Client: My target is a TetR/AcrR family transcriptional regulator from Lactobacillaceae: MNQREQRKKATIARILAAAQTLFMTNGYASVTTRMIAEASNVQQPLLYHYFGTKEKLYLAVVMQVSDTMAAKIASAQTGSGSLAAKVNHLGHVLTDDNDMNLQMVIHDIANLKASARGRVFKAWQDSLLAPLDRFFAGFQSELLEAYQPREVTLYFLNVLAVYLRPANTAENGGFQQQLPLDRALQMFCTGVSRTEEEK

The starting design is a 76-residue minibinder: SSFWDSLTPEQQKTYLLAIEEAIEMFLTYLKWKANGGKGDDDDEDPFDWSEVSDGKTDAEMFEDILFFLLRLLKVL

Here is the predicted structure of the unmutated complex.
């Protein structure tokens, strides 16, 4: 990669990082391309040159966060360890990072064109649901026979929901202190796993 | 029903918005499908819905869209 391409890649990365923080903190409607240009130390014309529109920049942020999430789920599947250890690791990887605010994304969808809504829906399918389905399908022999991978995925997402929210809300902070993530993941694994007698 | 009555007014509004958005997304998909898999002429960057519909019935598509919106709202 030549020096010009390295500078372009670095500039795109700065814009995406600033945009991600702004969109996920303030919501799509509240963020302007001027705010992003200022936060990333670029001029607005350069931002338009790379991304076109605010909506396309938002989609680029969603795709980047989605790719990161899919990679995290895939990497949690590899290596040594029990289902319980891998689920615990996965739960921490998905919750320790503020890259995605799922509550903010659903409110943002109302502000998008139909084609952009489709792309966000695809990202949900490809980068969260499908990878989790594959993760749990890879452990089918350890799961209770009555439970399908999709059911386990949906239950896992229910368990994680409150831990995916920012901890700075009074509701989330108190709950997380009374039911720490490690305990919630342990309860999840016990609930979906075969007992030693069923093995 | 007792489920609906158990929701706060804010939750009821959010639930209805998610259902409305799910219907709008599903109708967009059906329009795309009826148009031979082509987007609206006014959309310069149309979405190819076959990327998310492969192997699914229309009912499964609606359920997936609805779950997506309801789950992300954390109403259920």
């Amino acid at each position: 990669m030549n020096q010009r391409e390295q500078r372009k890649k670095a500039t795109i990365a700065r814009i995406l990082a600033a945009a991600q923080t702004l969109f996920m903190t303030n919501g799509y409607a509240s963020v302007t391309t001027r705010m992003i240009a200022e936060a990333s130390n670029v001029q607005q014309p350069l931002l338009y040159h790379y991304f076109g529109t605010k909506e396309k920049l938002y989609l680029a942020v969603v795709m980047q966060v989605s790719d990161t999430m899919a990679a995290k789920i895939a990497s949690a599947q590899t290596g040594s360890g029990s289902l319980a250890a891998k689920v615990n690791h996965l739960g921490h990887v998905l919750t320790d990072d503020n890259d995605m605010n799922l509550q903010m994304v659903i409110h943002d969808i109302a502000n998008l064109k139909a084609s952009a809504r489709g792309r966000v829906f695809k990202a949900w399918q490809d980068s969260l649901l499908a990878p989790l389905d594959r993760f749990f399908a890879g452990f089918q022999s350890e799961l209770l026979e009555a439970y399908q991978p999709r059911e386990v995925t949906l239950y896992f997402l229910n368990v994680l929901a409150v831990y995916l929210r920012p901890a700075n809300t009074a509701e989330n902070g108190g709950f997380q202190q009374q039911l720490p993530l490690d305990r919630a993941l342990q309860m999840f694994c016990t609930g979906v796993s075969r007992t030693e007698e069923e093995k | 029903s007792s489920f609906w009555d158990s929701l706060t007014p804010e939750q009821q509004k959010t639930y209805l918005l998610a259902i409305e958005e799910a219907i709008e997304m599903f109708l967009t998909y059906l329009k795309w499908k009826a148009n031979g898999g082509k987007g609206d002429d006014d959309d310069e960057d149309p979405f190819d819905w076959s990327e998310v519909s492969d192997g699914k019935t229309d009912a499964e598509m609606f359920e997936d869209i609805l779950f997506f919106l309801l789950r992300l709202l954390k109403v259920l």

How does it sit?

Consultant: Every structure and binding verdict here is computed, not measured. Residues I number above 100 are the target's; the rest are the binder's. Binder helix 4 lays Phe68 and Leu72 on a hydrophobic surface that includes Ile106, Phe121 and Trp124. Helix 2 passes Ala110 and Arg117, while the loop carrying Phe47 covers Gly118.

Client: The first step is E21I. Glu21 touches Ala110 and forms a salt bridge with Arg117. What happens?

Consultant: Predicted affinity rises sharply, making this the running best. Ile21 packs against both residues and adds Ile109. Nonpolar packing seems worth more here than the charge pair.

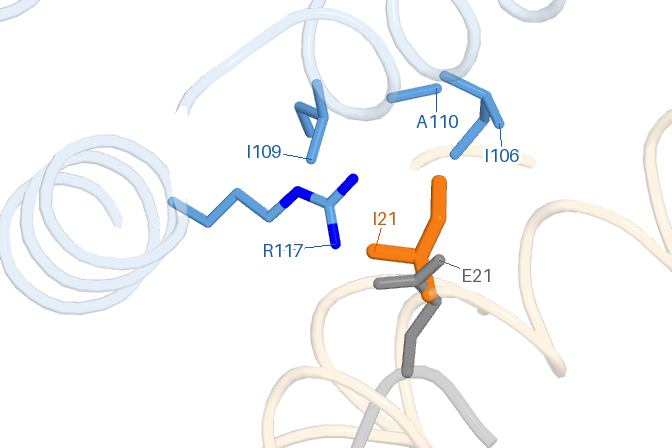
E21I beside target Ile109, Ala110 and Arg117, with the old side chain gray, the new one orange and target residues blue. These views use one predicted model apiece and draw its polar contacts as dashes; the text goes by what most predictions agree on, which may be fewer bonds.

Client: What about F68R? Phe68 lies against Ile109, Val120, Phe121 and Trp124.

Consultant: The predicted effect is strongly negative, so Phe68 stays. The variant cannot be placed reliably, but burying a charge among hydrophobic residues is probably costly.

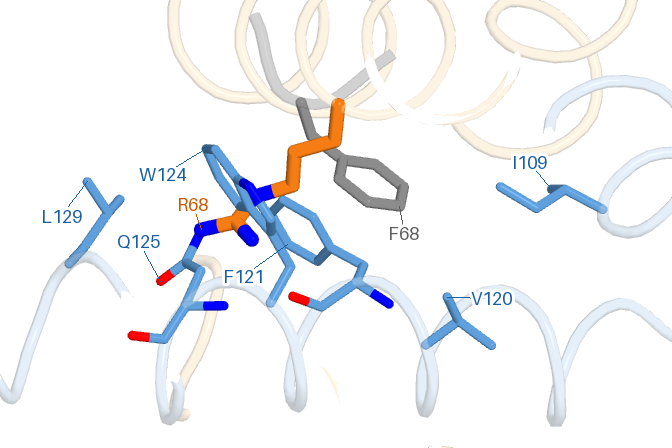
F68R laid onto the earlier design's pose, with target Ile109, Val120, Phe121 and Trp124.

Client: And T28L with V75F? Thr28 grazes Ala114, and Val75 in helix 4 meets Leu102, Leu164 and Arg165.

Consultant: Predicted affinity falls steeply, and both are dropped. Leu28 rests on Ala114, while Phe75 trades Arg165 for Ala161. Added bulk may fit poorly, but neither change can be singled out.

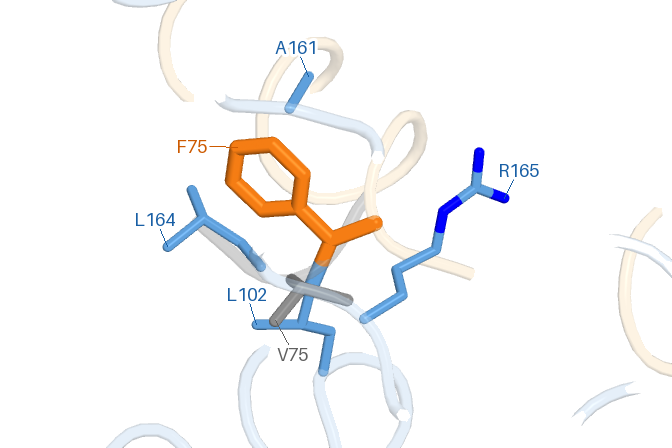
V75F with target Leu102, Ala161, Leu164 and Arg165.

Client: In helix 3, Glu51 lies along Lys122 and pairs with its charge. How does E51W fare?

Consultant: It is expected to reduce affinity greatly, so Glu51 remains. Trp51 still touches Lys122 but cannot form the salt bridge, which is the likely cost.

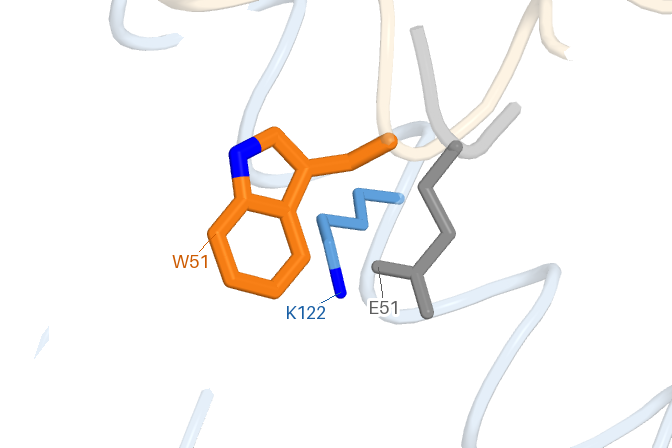
E51W beside target Lys122.

Client: What does V75Y do, given Val75's contacts with Leu102, Leu164 and Arg165?

Consultant: Predicted affinity is about level, and the running best stands. Tyr75 touches Ala161 and Leu164, so this position apparently can accommodate a ring without profiting from it.

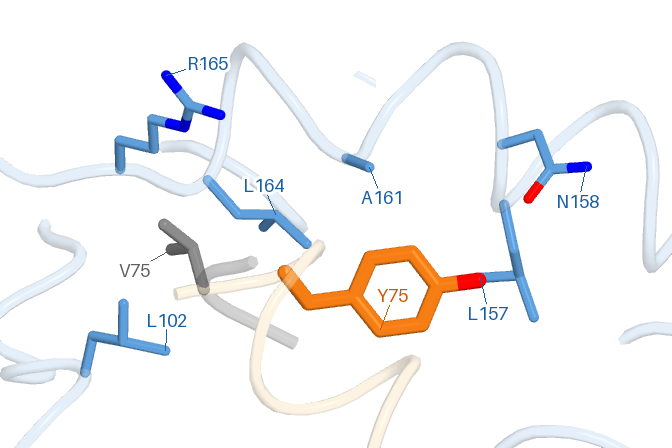
V75Y with target Leu102, Ala161, Leu164 and Arg165.

Client: The next step pairs L69A and L76A. Leu69 touches Ile106, and the terminal Leu76 has no consistent partner.

Consultant: The predicted effect is heavily negative, and neither is kept. Ala69 hardly reaches Ile106, Ala76 meets Gln103, and Leu17 also loses Ile106. Thinner packing there could be responsible, though the changes are not separated.

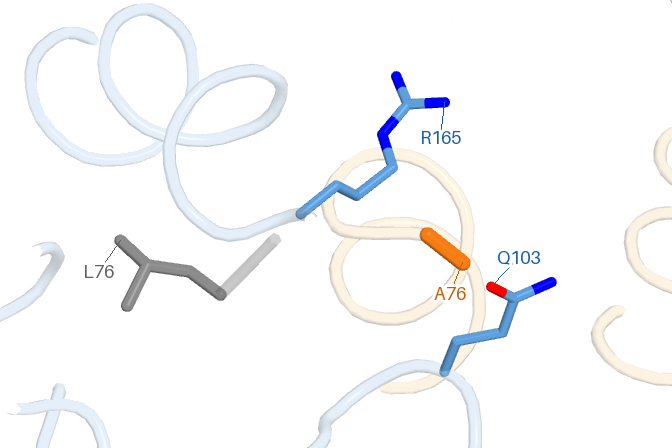
L76A near target Gln103 and Arg165, with the old binder laid onto the new pose.

Client: Phe47 sits against Ser115, Gly118, Arg119 and Lys122. What follows from F47Y?

Consultant: Predicted affinity falls sharply, so Phe47 stays. There is no trustworthy pose to inspect. Glycine lets a ring lie close to a helix, and perhaps that snug site cannot accommodate an added hydroxyl.

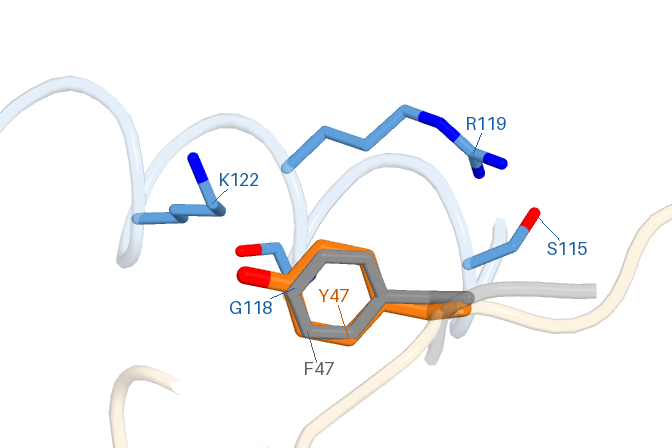
F47Y laid onto the earlier design's pose, with target Ser115, Gly118, Arg119 and Lys122.

Client: And R71W? In the running best, Arg71 on helix 4 touches Trp124 and Leu157.

Consultant: It is expected to enhance affinity and is carried forward. Trp71 keeps both contacts, adds Leu102, Leu128, Ala161 and Leu164, and hydrogen-bonds to the Leu157 backbone. An indole plausibly suits this hydrophobic hollow by filling it while offering a hydrogen-bond donor.

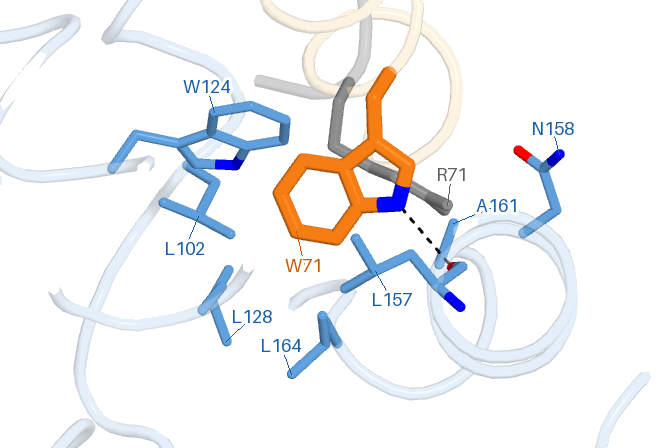
R71W among target Leu102, Trp124, Leu128, Leu157, Ala161 and Leu164.

Client: How about F68N, replacing the ring that meets Ile109, Val120, Phe121 and Trp124?

Consultant: Predicted affinity falls, and Phe68 is retained. Asn68 reaches Phe121 and Trp124 but loses Ile109 and Val120. Together with F68R, this suggests the site needs a large nonpolar side chain.

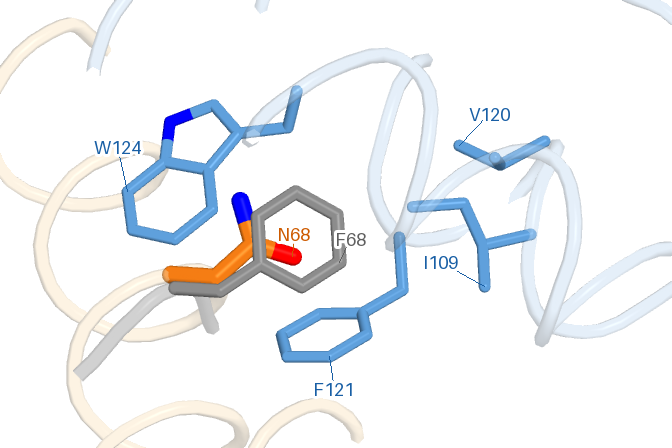
F68N with target Ile109, Val120, Phe121 and Trp124.

Client: Now V52D with F67S. Val52 contacts Phe121, Lys122 and Gln125; Phe67 contacts Trp124 and Leu154.

Consultant: The predicted effect is negative, so both are set aside. Asp52 loses Gln125 and sits near the like-charged Asp126, while Ser67 only brushes Trp124. Repulsion, lost packing or both could explain it.

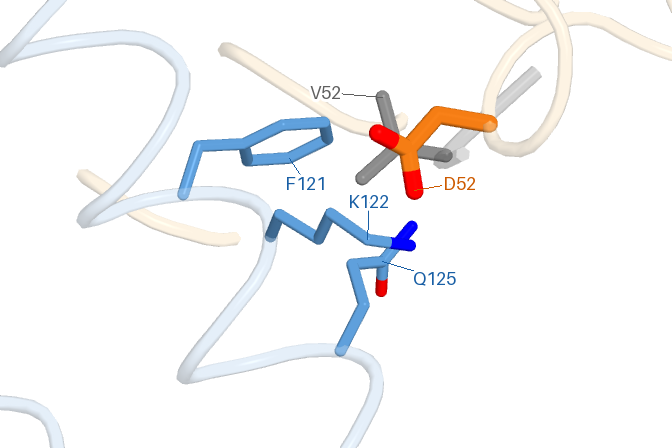
V52D beside target Phe121, Lys122 and Gln125.

Client: What of L73A with L76A? Leu73 skims Ile106, and Leu76 now rests on Gln103.

Consultant: Predicted affinity rises, and both join the running best. Ala73 still skims Ile106, Ala76 makes a backbone hydrogen bond with Gln103, and Phe67 and Lys74 gain contacts with Asn158. Trimming may let helix 4 settle differently. Since L76A also accompanied L69A, that earlier loss more likely reflects Leu69, although the backgrounds differ.

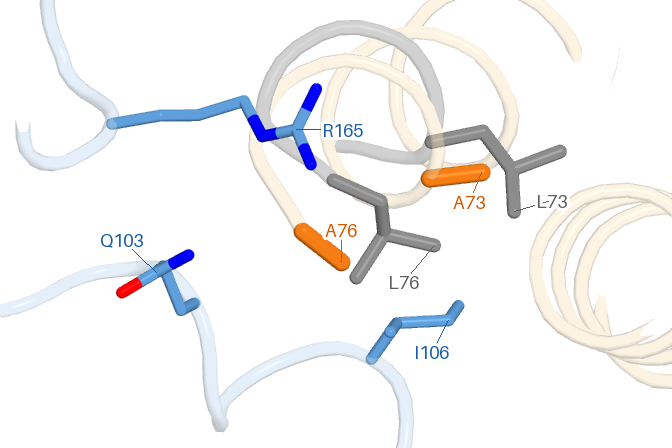
L73A and L76A with target Gln103, Ile106 and Arg165.

Client: Then D45E with D64F? Asp45 holds Arg119 by a salt bridge and a backbone hydrogen bond, while Asp64 scarcely reaches Phe121 and Gln125.

Consultant: The predicted effect is neutral, and neither is adopted. Glu45 keeps the backbone bond, and Phe64 packs against Phe121, Trp124 and Leu129. Salt bridges to Arg119 and Lys122 disappear, so gains and losses may cancel.

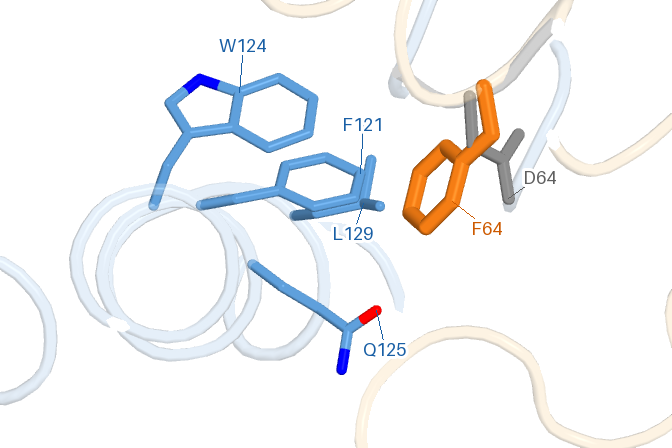
D64F with target Phe121, Trp124, Gln125 and Leu129.

Client: Lys74 touches Ala161 and hydrogen-bonds to the Asn158 backbone. What does K74S do?

Consultant: Predicted affinity hardly moves, and Lys74 stays. Ser74 makes only glancing contact with Ala161 and Arg165, suggesting the lysine's interactions add little.

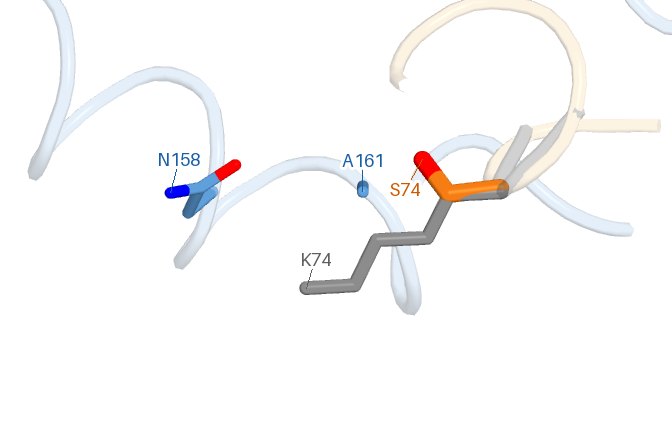
K74S beside target Asn158 and Ala161.

Client: And I21Y with F47I? Ile21 meets Ile109, Ala110 and Arg117; Phe47 meets Ser115, Gly118, Arg119 and Lys122.

Consultant: The pair is expected to reduce affinity and is not kept. Tyr21 has the same partners, but Ile47 loses Lys122 and Phe68 loses Ile109. Either the shorter loop side chain or the bulkier Tyr21 might disturb the fit.

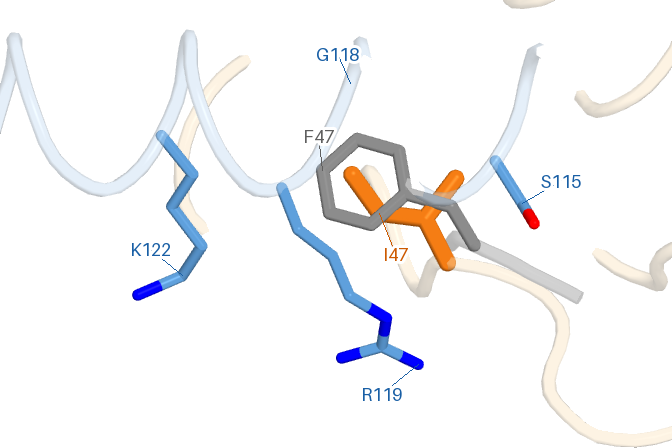
F47I with target Ser115, Gly118, Arg119 and Lys122.

Client: Suppose K74S comes with V75L. Lys74 contacts Asn158 and Ala161, and Val75 now touches Leu102, Ala161 and Leu164.

Consultant: Predicted affinity is essentially unchanged, so the running best stands. Ser74 again makes little contact, and Leu75 keeps valine's partners, apparently gaining nothing from its extra carbon.

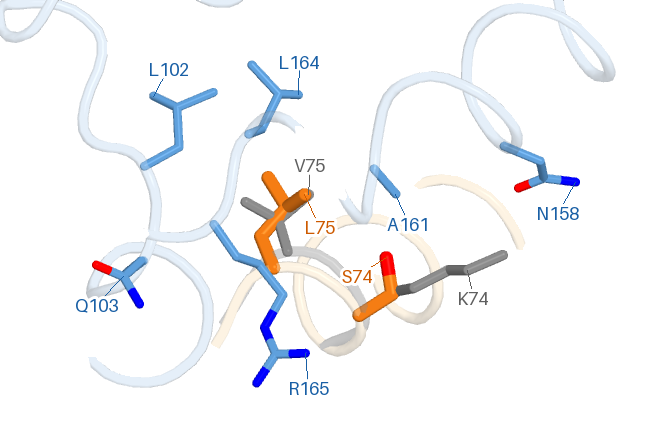
K74S and V75L with target Leu102, Asn158, Ala161 and Leu164.

Client: What about D45S, where Asp45 has that salt bridge and backbone bond to Arg119?

Consultant: The predicted effect is negligible, and Asp45 remains. Ser45 hydrogen-bonds to Arg119 and makes backbone bonds with it and Ser115, which may compensate for the missing charge.

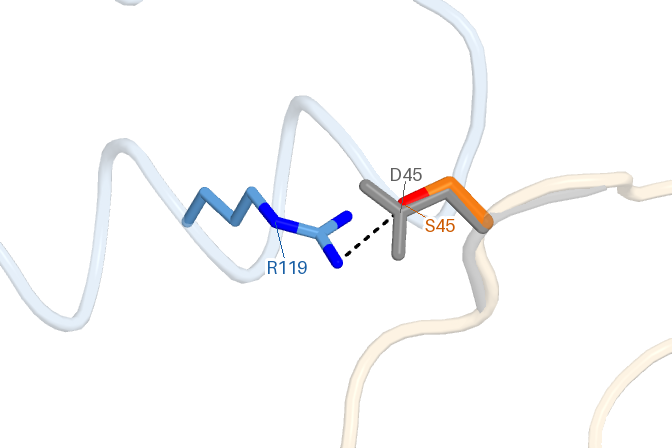
D45S beside target Arg119.

Client: Which design comes out best overall?

Consultant: The one carrying E21I, R71W, L73A and L76A, with predicted affinity far above the start's: SSFWDSLTPEQQKTYLLAIEIAIEMFLTYLKWKANGGKGDDDDEDPFDWSEVSDGKTDAEMFEDILFFLLWLAKVA

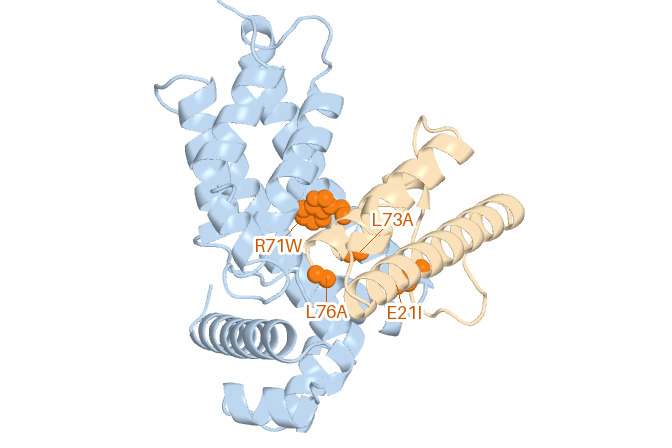
The whole final complex, target pale blue and binder pale orange, with side chains that differ from the start as orange spheres.

Client: So what does this target want from a binder?

Consultant: The predictions favor a hydrophobic center: Phe68 against Phe121 and Trp124, Trp71 in the hollow by Leu157, and aliphatic Ile21 by Ile109. Around it, they favor Phe47 over Gly118 and an acidic residue at 51 facing Lys122. Paired changes suggest, less firmly, keeping Val52, Phe67 and Leu69, with small side chains at 73 and 76. Positions 45, 64, 74 and 75 tolerate some variation. Avoid charged or polar residues at 68, tyrosine at 47, tryptophan at 51, and Leu28 combined with Phe75.